# Side-chain substitutions in an antibody Fv against chromobox protein like protein 5

The Fv covered the N-terminal segment of chromobox protein like protein 5, from Attini, along with a partly hydrophobic face of its strands and an adjoining loop. All structures and binding outcomes described here were computed, not measured.

Target sequence: MKDDSRIQGFKRELEADKILGSADDNGKLMYLMQWKGTDAVDMVSASEANAKCPQIVIRFYEERITWKRAKVKP

Starting Fv: VH: QVHLEESGGGLVKPGGSLRLSCVASGFSLSGYHASWIRQAPGKGLEWLSYIISSGLMSSNADSMKGRFTISRDNARSSLYLQVHSLRVEDTAVYYCARVDYDSDASTLLAVHWGQGTLVTVSS VL: QSALTQPPSASGTPGQRVTISCSGSSSNIESNSVHWYQQLPGTAPKLLIYSNNNRPSGVPDRFSGSRSGTSASLAISGLRSEDEADYYCAARIPDSLMWVFGTGTKVTVL

Modelled complex:
């Protein structure tokens, strides 16, 4: 067993799986990232995630869209 | 020399509140995720809450229904569990645990545990 | 999220092989790593097996683990009196920060 808590975020060089949540760190938007092939979770910046794994970011927001029933207009 | 020491337990009446503390020594707490786990007398283990190393995100077991709040103060090498609206069934030993990442198995593990602090909820 | 199901007890005589099952839902055990903890009387739990079948340093090789489908299993070969303890499995809740323990199994050495 080898504890390696030094490597976090995109430095792991792993494929992003899913964003589990978001938080504000003194005005900086951060995502809690889950990685494929591992149980690891880390905070990553939104700017880095938006650049490196935009489809993961898009999916996160799609899951959180509130759909309102639109009235059909003639 | 990894050491975790819980404190803040004791006797409390139903409806009361406590703040449990866990002081870390022998390592830098800021590098690790952490959890609180409890065990009622004669019962099994229950995972209560999880907080990431930065403290920016945390989660509680659904069974806590917002009554427990985990937090950390990395500058003080401390973890906390705020417990509210205590019930008799919350009587338990409460453990804090350091969550390690094992790169060989690509998994998170609760490897290092404190000795626990007893919370007794009784009229 | 429900606890993982374990038999409440298991027993054997010294030298026998004892197995403990850990049954979960399709989403936790089937898709995630399972860990096992040993709790000796009056002590905090100790990691025994991690990521289904790995032993930490200091754990004897008579302890082994496996996972198949929605179940995991811990085996104790060559049962010894010092193995009398409570044993818990644990698995991650998918897409969550949280983990769940099994209900626990008391192993008795006869």
């Amino acid at each position: 067993m080898k504890d390696d808590s030094r490597i976090q975020g995109f430095k792991r060089e792993l494929e992003a799986d899913k964003i589990l949540g978001s938080a504000d760190d003194n005005g900086k938007l951060m995502y809690l990232m889950q990685w494929k092939g591992t149980d690891a979770v880390d905070m990553v910046s939104a700017s880095e995630a938006n650049a490196k794994c935009p489809q993961i970011v898009i999916r996160f927001y799609e899951e959180r869209i509130t759909w309102k029933r639109a009235k059909v207009k003639p | 020399q990894v050491h975790l020491e819980e404190s803040g337990g004791g006797l409390v009446k139903p409806g009361g509140s406590l703040r449990l503390s866990c002081v870390a020594s022998g390592f830098s707490l800021s590098g690790y995720h952490a959890s609180w786990i409890r065990q009622a007398p004669g019962k099994g283990l229950e995972w209560l809450s999880y907080i990431i190393s930065s403290g920016l995100m945390s989660s509680n077991a659904d069974s806590m229904k917002g009554r427990f709040t985990i937090s950390r103060d990395n500058a003080r090498s401390s973890l906390y569990l705020q417990v509210h609206s205590l019930r008799v069934e919350d009587t338990a030993v409460y453990y804090c645990a350091r969550v390690d990442y094992d790169s060989d198995a690509s998994t998170l593990l609760a490897v290092h545990w404190g000795q626990g602090t007893l919370v007794t909820v009784s009229s | 999220q429900s606890a993982l199901t374990q038999p409440p007890s298991a027993s054997g005589t010294p030298g026998q092989r004892v197995t403990i099952s850990c049954s979960g839902s399709s989403s936790n055990i089937e898709s995630n790593s399972v860990h096992w903890y040993q709790q000796l009387p009056g002590t905090a739990p100790k990691l025994l097996i991690y990521s289904n079948n790995n032993r930490p340093s200091g754990v004897p090789d008579r302890f082994s683990g496996s996972r198949s489908g929605t179940s995991a299993s811990l085996a104790i070969s060559g049962l010894r009196s010092e193995d009398e303890a409570d044993y818990y499995c644990a698995a991650r809740i998918p897409d969550s920060l949280m983990w769940v323990f099994g209900t626990g199994t008391k192993v008795t050495v006869l």

Binder residues carry the prefix H: (heavy chain) or L: (light chain), and target residues carry none. Numbering is sequential along each chain. Each candidate was built on and compared with the baseline, the best design up to that point.

## 1. H:p.Ile52Glu, H:p.Val111Phe and L:p.Asp95Gln

H:Ile52 in CDR-H2 lay against Leu32 and Met43, and H:Val111 in CDR-H3 against Met1. L:Asp95 in CDR-L3 formed a salt bridge with Lys18 and a hydrogen bond with Gln34, close to the like-charged Asp17. Predicted affinity was flat, and the baseline stood.

The Fv adopted a different pose, with H:Glu52 hydrogen-bonded to Ser22, L:Gln95 to Asp17 and Gln34, and H:Phe111 lacking a steady partner. New polar contacts may have offset the losses, but individual effects could not be separated.

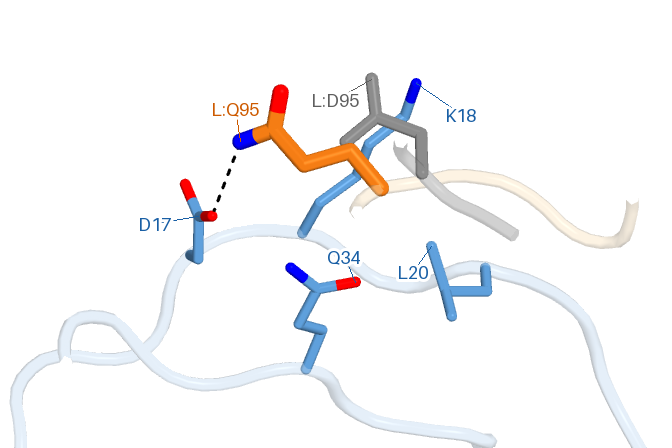
L:p.Asp95Gln is shown with Asp17, Lys18 and Gln34, with the old side chain gray, the new one orange and target residues blue. In every panel, a dashed line is a polar contact in that particular model; the description keeps to bonds found in a majority of the models.

## 2. L:p.Leu97Ile

L:Leu97 in CDR-L3 rested on the strand residues Leu32 and Val41. The substitution gave no appreciable change in predicted binding and was not retained.

Isoleucine kept Val41 but not Leu32, and L:Tyr50 lost its hydrogen bond to Met1. An aliphatic side chain of the same size was apparently sufficient.

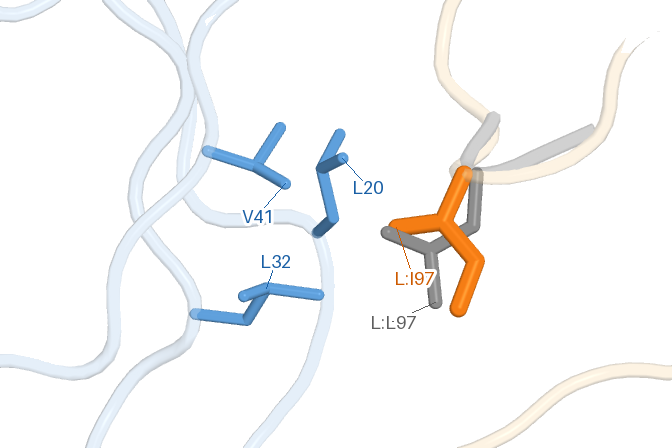
L:p.Leu97Ile is shown with Leu32 and Val41.

## 3. H:p.Leu56Ile

H:Leu56 in CDR-H2 contacted Asp25 and Met43. Given isoleucine, the Fv was expected to bind worse, so leucine stayed.

H:Ile56 kept both partners and added Met30, while H:Ile52 lost Leu32. Branching nearer the backbone may have disturbed neighboring packing.

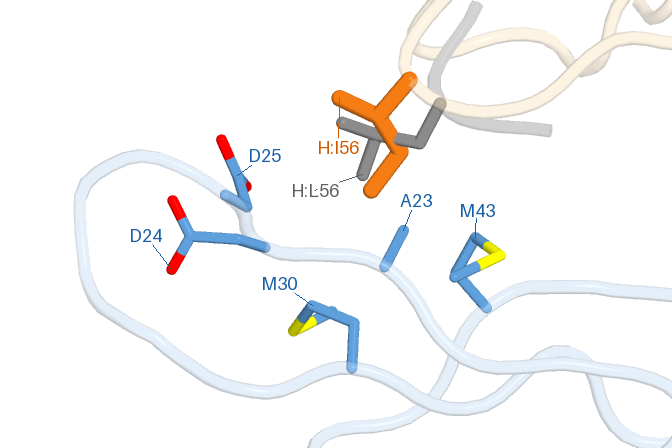
H:p.Leu56Ile is shown with Asp25, Met30 and Met43.

## 4. H:p.Ser103Leu and L:p.Tyr50Arg

H:Ser103 in CDR-H3 made a backbone-to-backbone hydrogen bond with Lys2. The framework residue L:Tyr50 lay against Met1 and hydrogen-bonded to its backbone. In the model, the pair appeared to compromise binding and was discarded.

H:Leu103 touched Asp4 instead of Lys2, L:Arg50 only grazed Met1, and H:Asp102 lost its bond to the Lys2 backbone. The hold on the N-terminus had probably loosened, through either substitution or both.

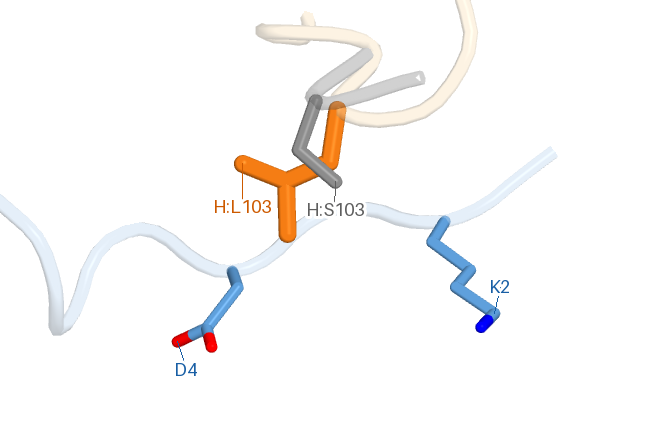
H:p.Ser103Leu is shown with Lys2 and Asp4.

## 5. L:p.Tyr50Phe

This substitution removed the hydroxyl from the tyrosine that packed against and hydrogen-bonded to Met1. Computed affinity stayed level, and tyrosine was kept.

The ring still met Met1, though L:Leu47 no longer did, and H:Met57 gained Ser22. The hydrogen bond seemed dispensable while an aromatic face remained against the methionine.

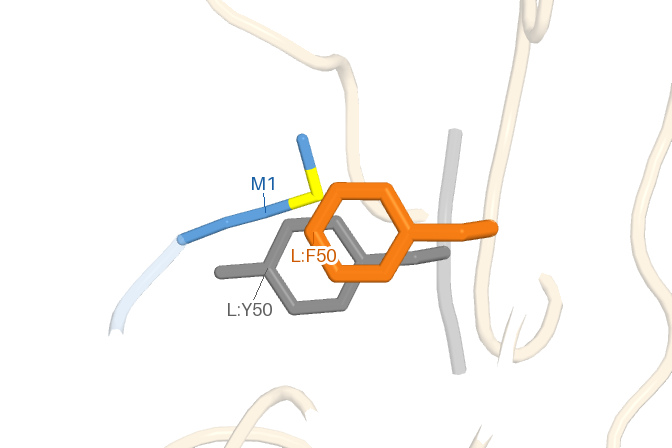
L:p.Tyr50Phe is shown with Met1.

## 6. L:p.Leu97Asp

Aspartate replaced the leucine resting on Leu32 and Val41. The result was a far worse predicted binder, which was rejected.

No reliable pose emerged, so new contacts could not be assigned. Burying a carboxylate against nonpolar side chains would cost hydration without supplying a partner, a plausible reason why it failed where isoleucine was tolerated.

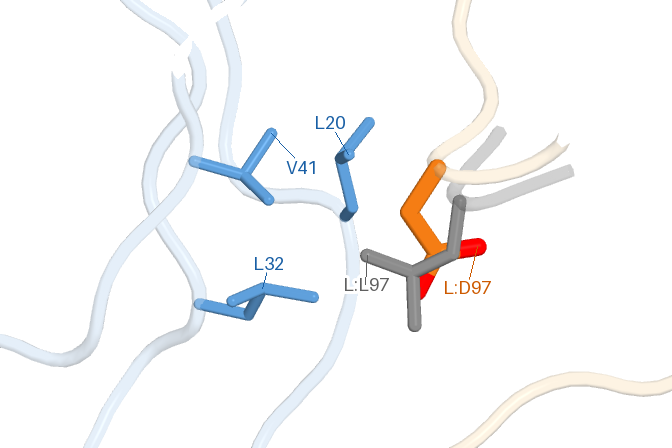
L:p.Leu97Asp is shown with Leu32 and Val41.

## 7. H:p.Ser106Lys

H:Ser106 in CDR-H3 touched Thr38 and hydrogen-bonded through its backbone to Thr38 and Asp39. With lysine, the Fv was predicted to bind better, and this candidate became the baseline.

H:Lys106 kept the Thr38 contacts but lost the Asp39 bond, and L:Tyr50 lost its bond to Met1. The contacts did not explain the gain, although a positive charge may have suited this aspartate-rich surface.

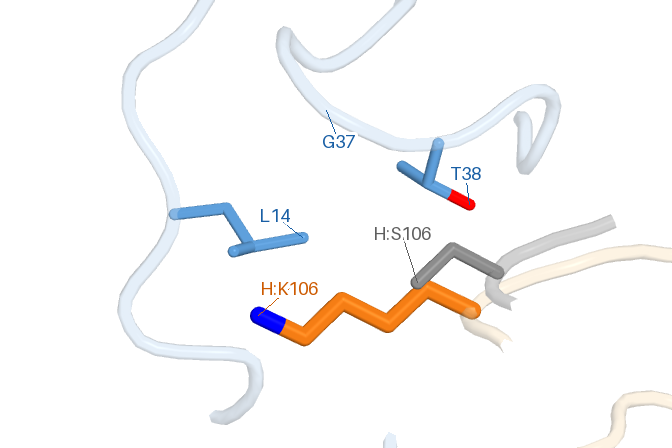
H:p.Ser106Lys is shown with Leu14, Gly37 and Thr38.

## 8. L:p.Asp95Thr

L:Asp95 paired with Lys18 and hydrogen-bonded to Gln34, near Asp17. Threonine appeared to weaken modelled binding and was not adopted.

L:Thr95 made no lasting target contact, and L:Trp99 lost Asp39. Threonine probably gave up the salt bridge without replacing it, whereas the longer glutamine of candidate 1 had found hydrogen bonds in its altered pose.

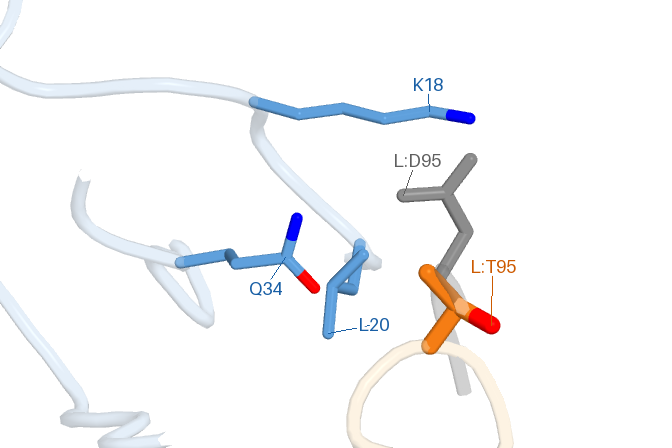
L:p.Asp95Thr is shown with Lys18 and Gln34.

## 9. H:p.Ser54Leu

H:Ser54 in CDR-H2 made only glancing contact with Met43. Predicted affinity went down, and serine was retained.

Leucine found no steady partner. In CDR-H3, H:Tyr101 and H:Ser103 lost their packing against Asp4, and H:Tyr101 its backbone bond to Ser5. The added bulk may have shifted the Fv without gaining anything locally.

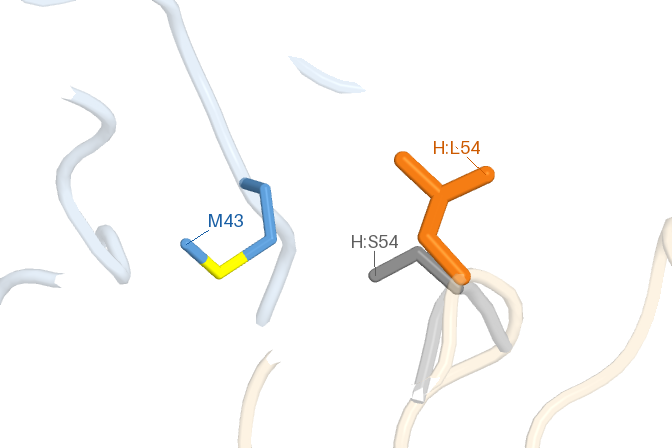
H:p.Ser54Leu is shown with Met43.

## 10. H:p.Leu108Thr

H:Leu108 in CDR-H3 lay against Asp39 and Ala40, with a backbone hydrogen bond to Asp39. The substitution yielded a better predicted binder and was carried forward.

Threonine kept the backbone bond and the Ala40 contact, and its hydroxyl also bonded to Asp39. L:Asp95 gained a backbone bond to Gln34, while H:Lys106 stopped packing against Thr38. A small hydrogen-bond donor probably suited the aspartate better than a hydrocarbon did.

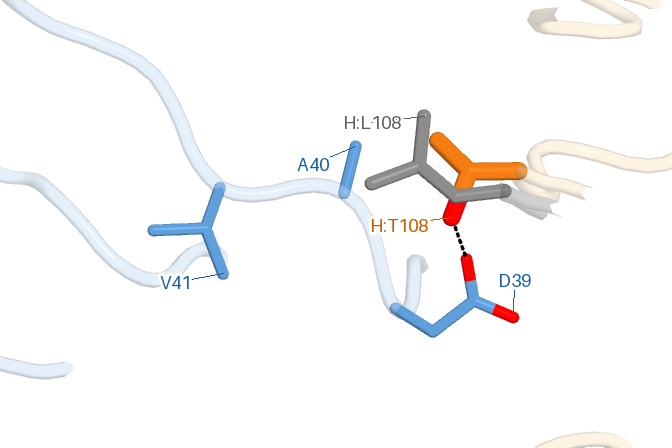
H:p.Leu108Thr is shown with Asp39 and Ala40.

## 11. H:p.Lys106Leu and L:p.Arg92Ser

H:Lys106 bonded to Thr38 through its backbone. L:Arg92 in CDR-L3 hydrogen-bonded to Gln34 and the Asp39 backbone, and lay against Asp39. Given both substitutions, the Fv was expected to bind far worse, and neither was kept.

The complex could not be modelled with confidence. Removing positive charges near Asp39, along with the arginine's hydrogen bonds, was a possible cause, but neither substitution was tested alone.

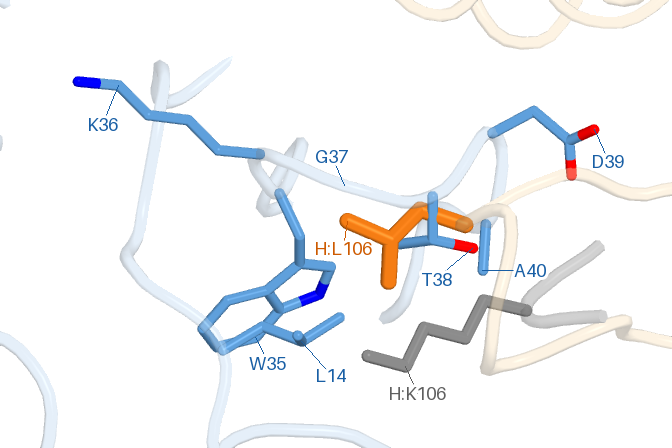
H:p.Lys106Leu is shown with Leu14, Thr38 and Asp39, with the variant laid onto the earlier design's pose.

## 12. L:p.Pro94Arg

L:Pro94 in CDR-L3 scarcely reached Gln34. In the prediction, arginine appeared neutral, and the baseline was unchanged.

L:Arg94 formed a salt bridge with Asp17, packed against Gln34 and bonded to the backbones of Trp35 and Thr38, while L:Asn32 gained Asp39. However, L:Asp95 lost its packing against Lys18, and L:Leu97 lost Val41. Gains and losses within the loop may have cancelled.

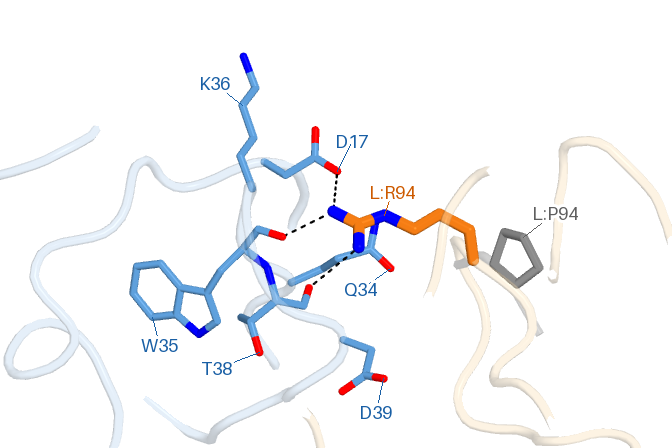
L:p.Pro94Arg is shown with Asp17, Gln34, Trp35 and Thr38.

## 13. L:p.Leu97Phe

An aromatic ring replaced the leucine contacting Leu32 and Val41. Computed affinity fell, so leucine remained.

Phenylalanine touched the same residues, while H:Tyr101 lost a hydrogen bond to Arg12. Local contacts did not account for the decline. Taken with isoleucine and aspartate, the result suggested a site that preferred a medium-sized aliphatic group.

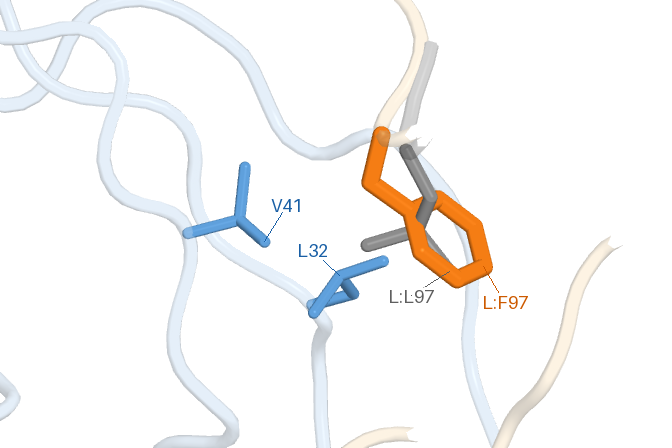
L:p.Leu97Phe is shown with Leu32 and Val41.

## 14. H:p.Gly31Asp and H:p.Ile52Val

H:Gly31 in CDR-H1 brushed Ser5 and Gln8, and H:Ile52 lay against Leu32 and Met43. Together the substitutions gave a better predicted binder, and both entered the baseline.

H:Asp31 packed against Arg6 and bonded to Gln8 through its backbone, while H:Val52 kept only Met43. H:Ser53 gained a hydrogen bond to Gln8 and H:Leu56 reached Met30, although H:Tyr101 lost its Arg12 bond and L:Leu47 lost Met1. Closer engagement of Arg6 and Gln8 may have helped, but neither substitution could be credited alone.

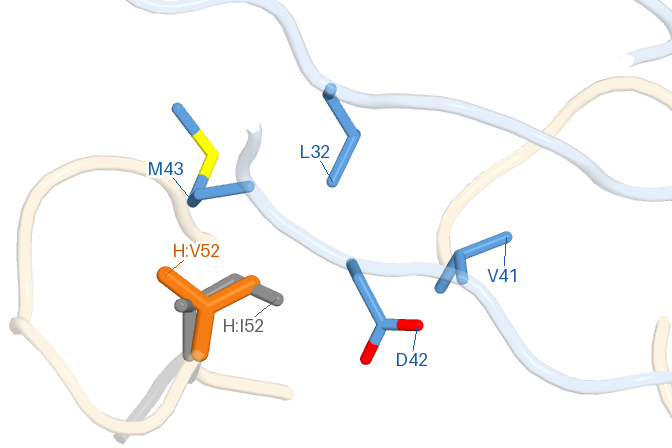
H:p.Ile52Val is shown with Leu32, Val41 and Met43.

## 15. H:p.Ser53Gly

H:Ser53 in CDR-H2 now hydrogen-bonded to Gln8. With glycine there, the Fv was predicted to bind worse, and serine stayed.

Glycine held no stable contact. H:Ser103 regained its backbone bond with Lys2 and L:Leu47 regained Met1, but L:Arg92 lost its bond to the Asp39 backbone and L:Asp95 its backbone bond to Gln34. Loss of the hydroxyl, perhaps with added loop flexibility, was the likely cause.

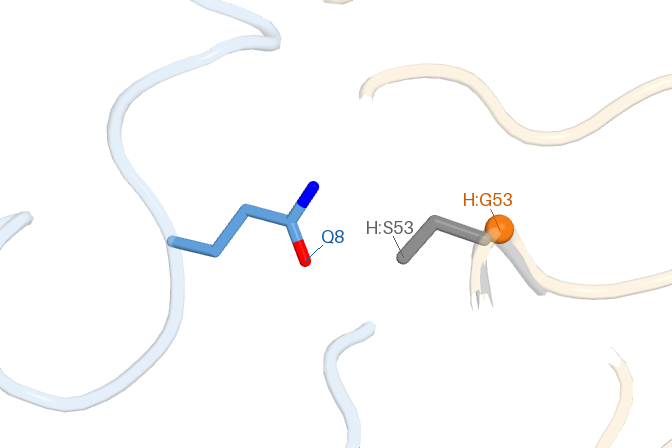
H:p.Ser53Gly is shown with Gln8.

## 16. H:p.Asp100Asn, H:p.Lys106Arg and H:p.Leu109Pro

Within CDR-H3, H:Asp100 pressed against the like-charged Asp3, H:Lys106 now touched Leu14 besides bonding to Thr38, and H:Leu109 contacted Met1. The combination appeared to boost predicted binding and was adopted.

H:Asn100 only skimmed Asp3 and Ser5, while H:Arg106 and H:Pro109 preserved their predecessors' contacts. H:Ser103 gained a hydrogen bond to Lys2 and H:Asp104 packed against it, whereas H:Tyr101 lost Ala40. Relief of repulsion at Asp3 and stiffening by proline were plausible contributors, though neither was isolated.

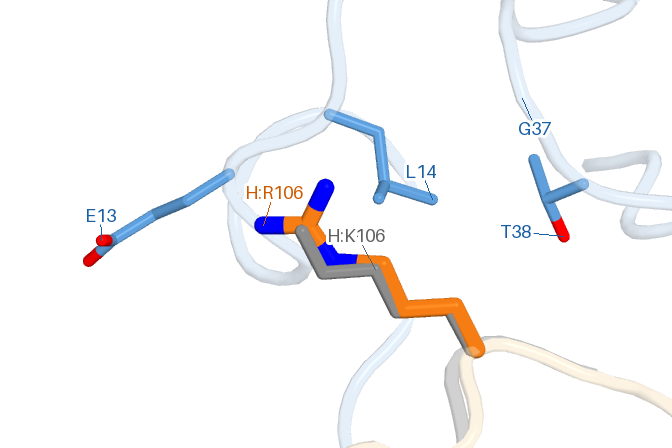
H:p.Lys106Arg is shown with Leu14 and Thr38.

## The resulting design and the target's preferences

Candidate 16 was the best overall, with a confidently modelled interface and far better predicted binding than the starting Fv. It carried H:p.Gly31Asp, H:p.Ile52Val, H:p.Asp100Asn, H:p.Ser106Arg, H:p.Leu108Thr and H:p.Leu109Pro, with the light chain unchanged.

Final Fv: VH: QVHLEESGGGLVKPGGSLRLSCVASGFSLSDYHASWIRQAPGKGLEWLSYIVSSGLMSSNADSMKGRFTISRDNARSSLYLQVHSLRVEDTAVYYCARVNYDSDARTTPAVHWGQGTLVTVSS VL: QSALTQPPSASGTPGQRVTISCSGSSSNIESNSVHWYQQLPGTAPKLLIYSNNNRPSGVPDRFSGSRSGTSASLAISGLRSEDEADYYCAARIPDSLMWVFGTGTKVTVL

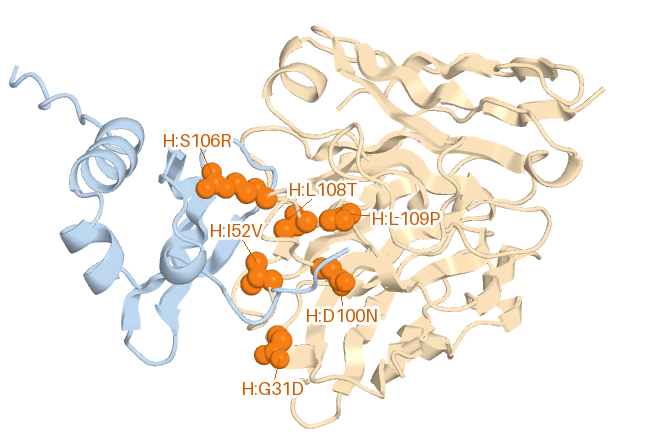
The whole final complex is shown with the target pale blue, the binder pale orange and side chains differing from the start as orange spheres.

On the strands, the predictions favored medium-sized nonpolar side chains: leucine or isoleucine at L:97 against the Leu32 and Val41 patch, and H:Val52, H:Leu56 and H:Met57 around Met43. At the polar edge, they favored a hydroxyl at H:108 for Asp39, a long basic residue at H:106 beside Thr38, and retention of L:Arg92 and of the L:Asp95 salt bridge with Lys18.

Along the N-terminal segment, the favored arrangement placed an aromatic ring at L:50 against Met1, H:Arg98 and H:Tyr32 at Asp3, H:Tyr101 through H:Asp104 along Lys2 and Asp4, and H:Ser53 at Gln8. H:Asp31 and a neutral H:100 were supported only in combination with other substitutions.

The predictions argued against aspartate or an aromatic ring at L:97, isoleucine at H:56, a bulky hydrophobe at H:54, and giving up the polar contacts of H:53 or L:95 without replacement.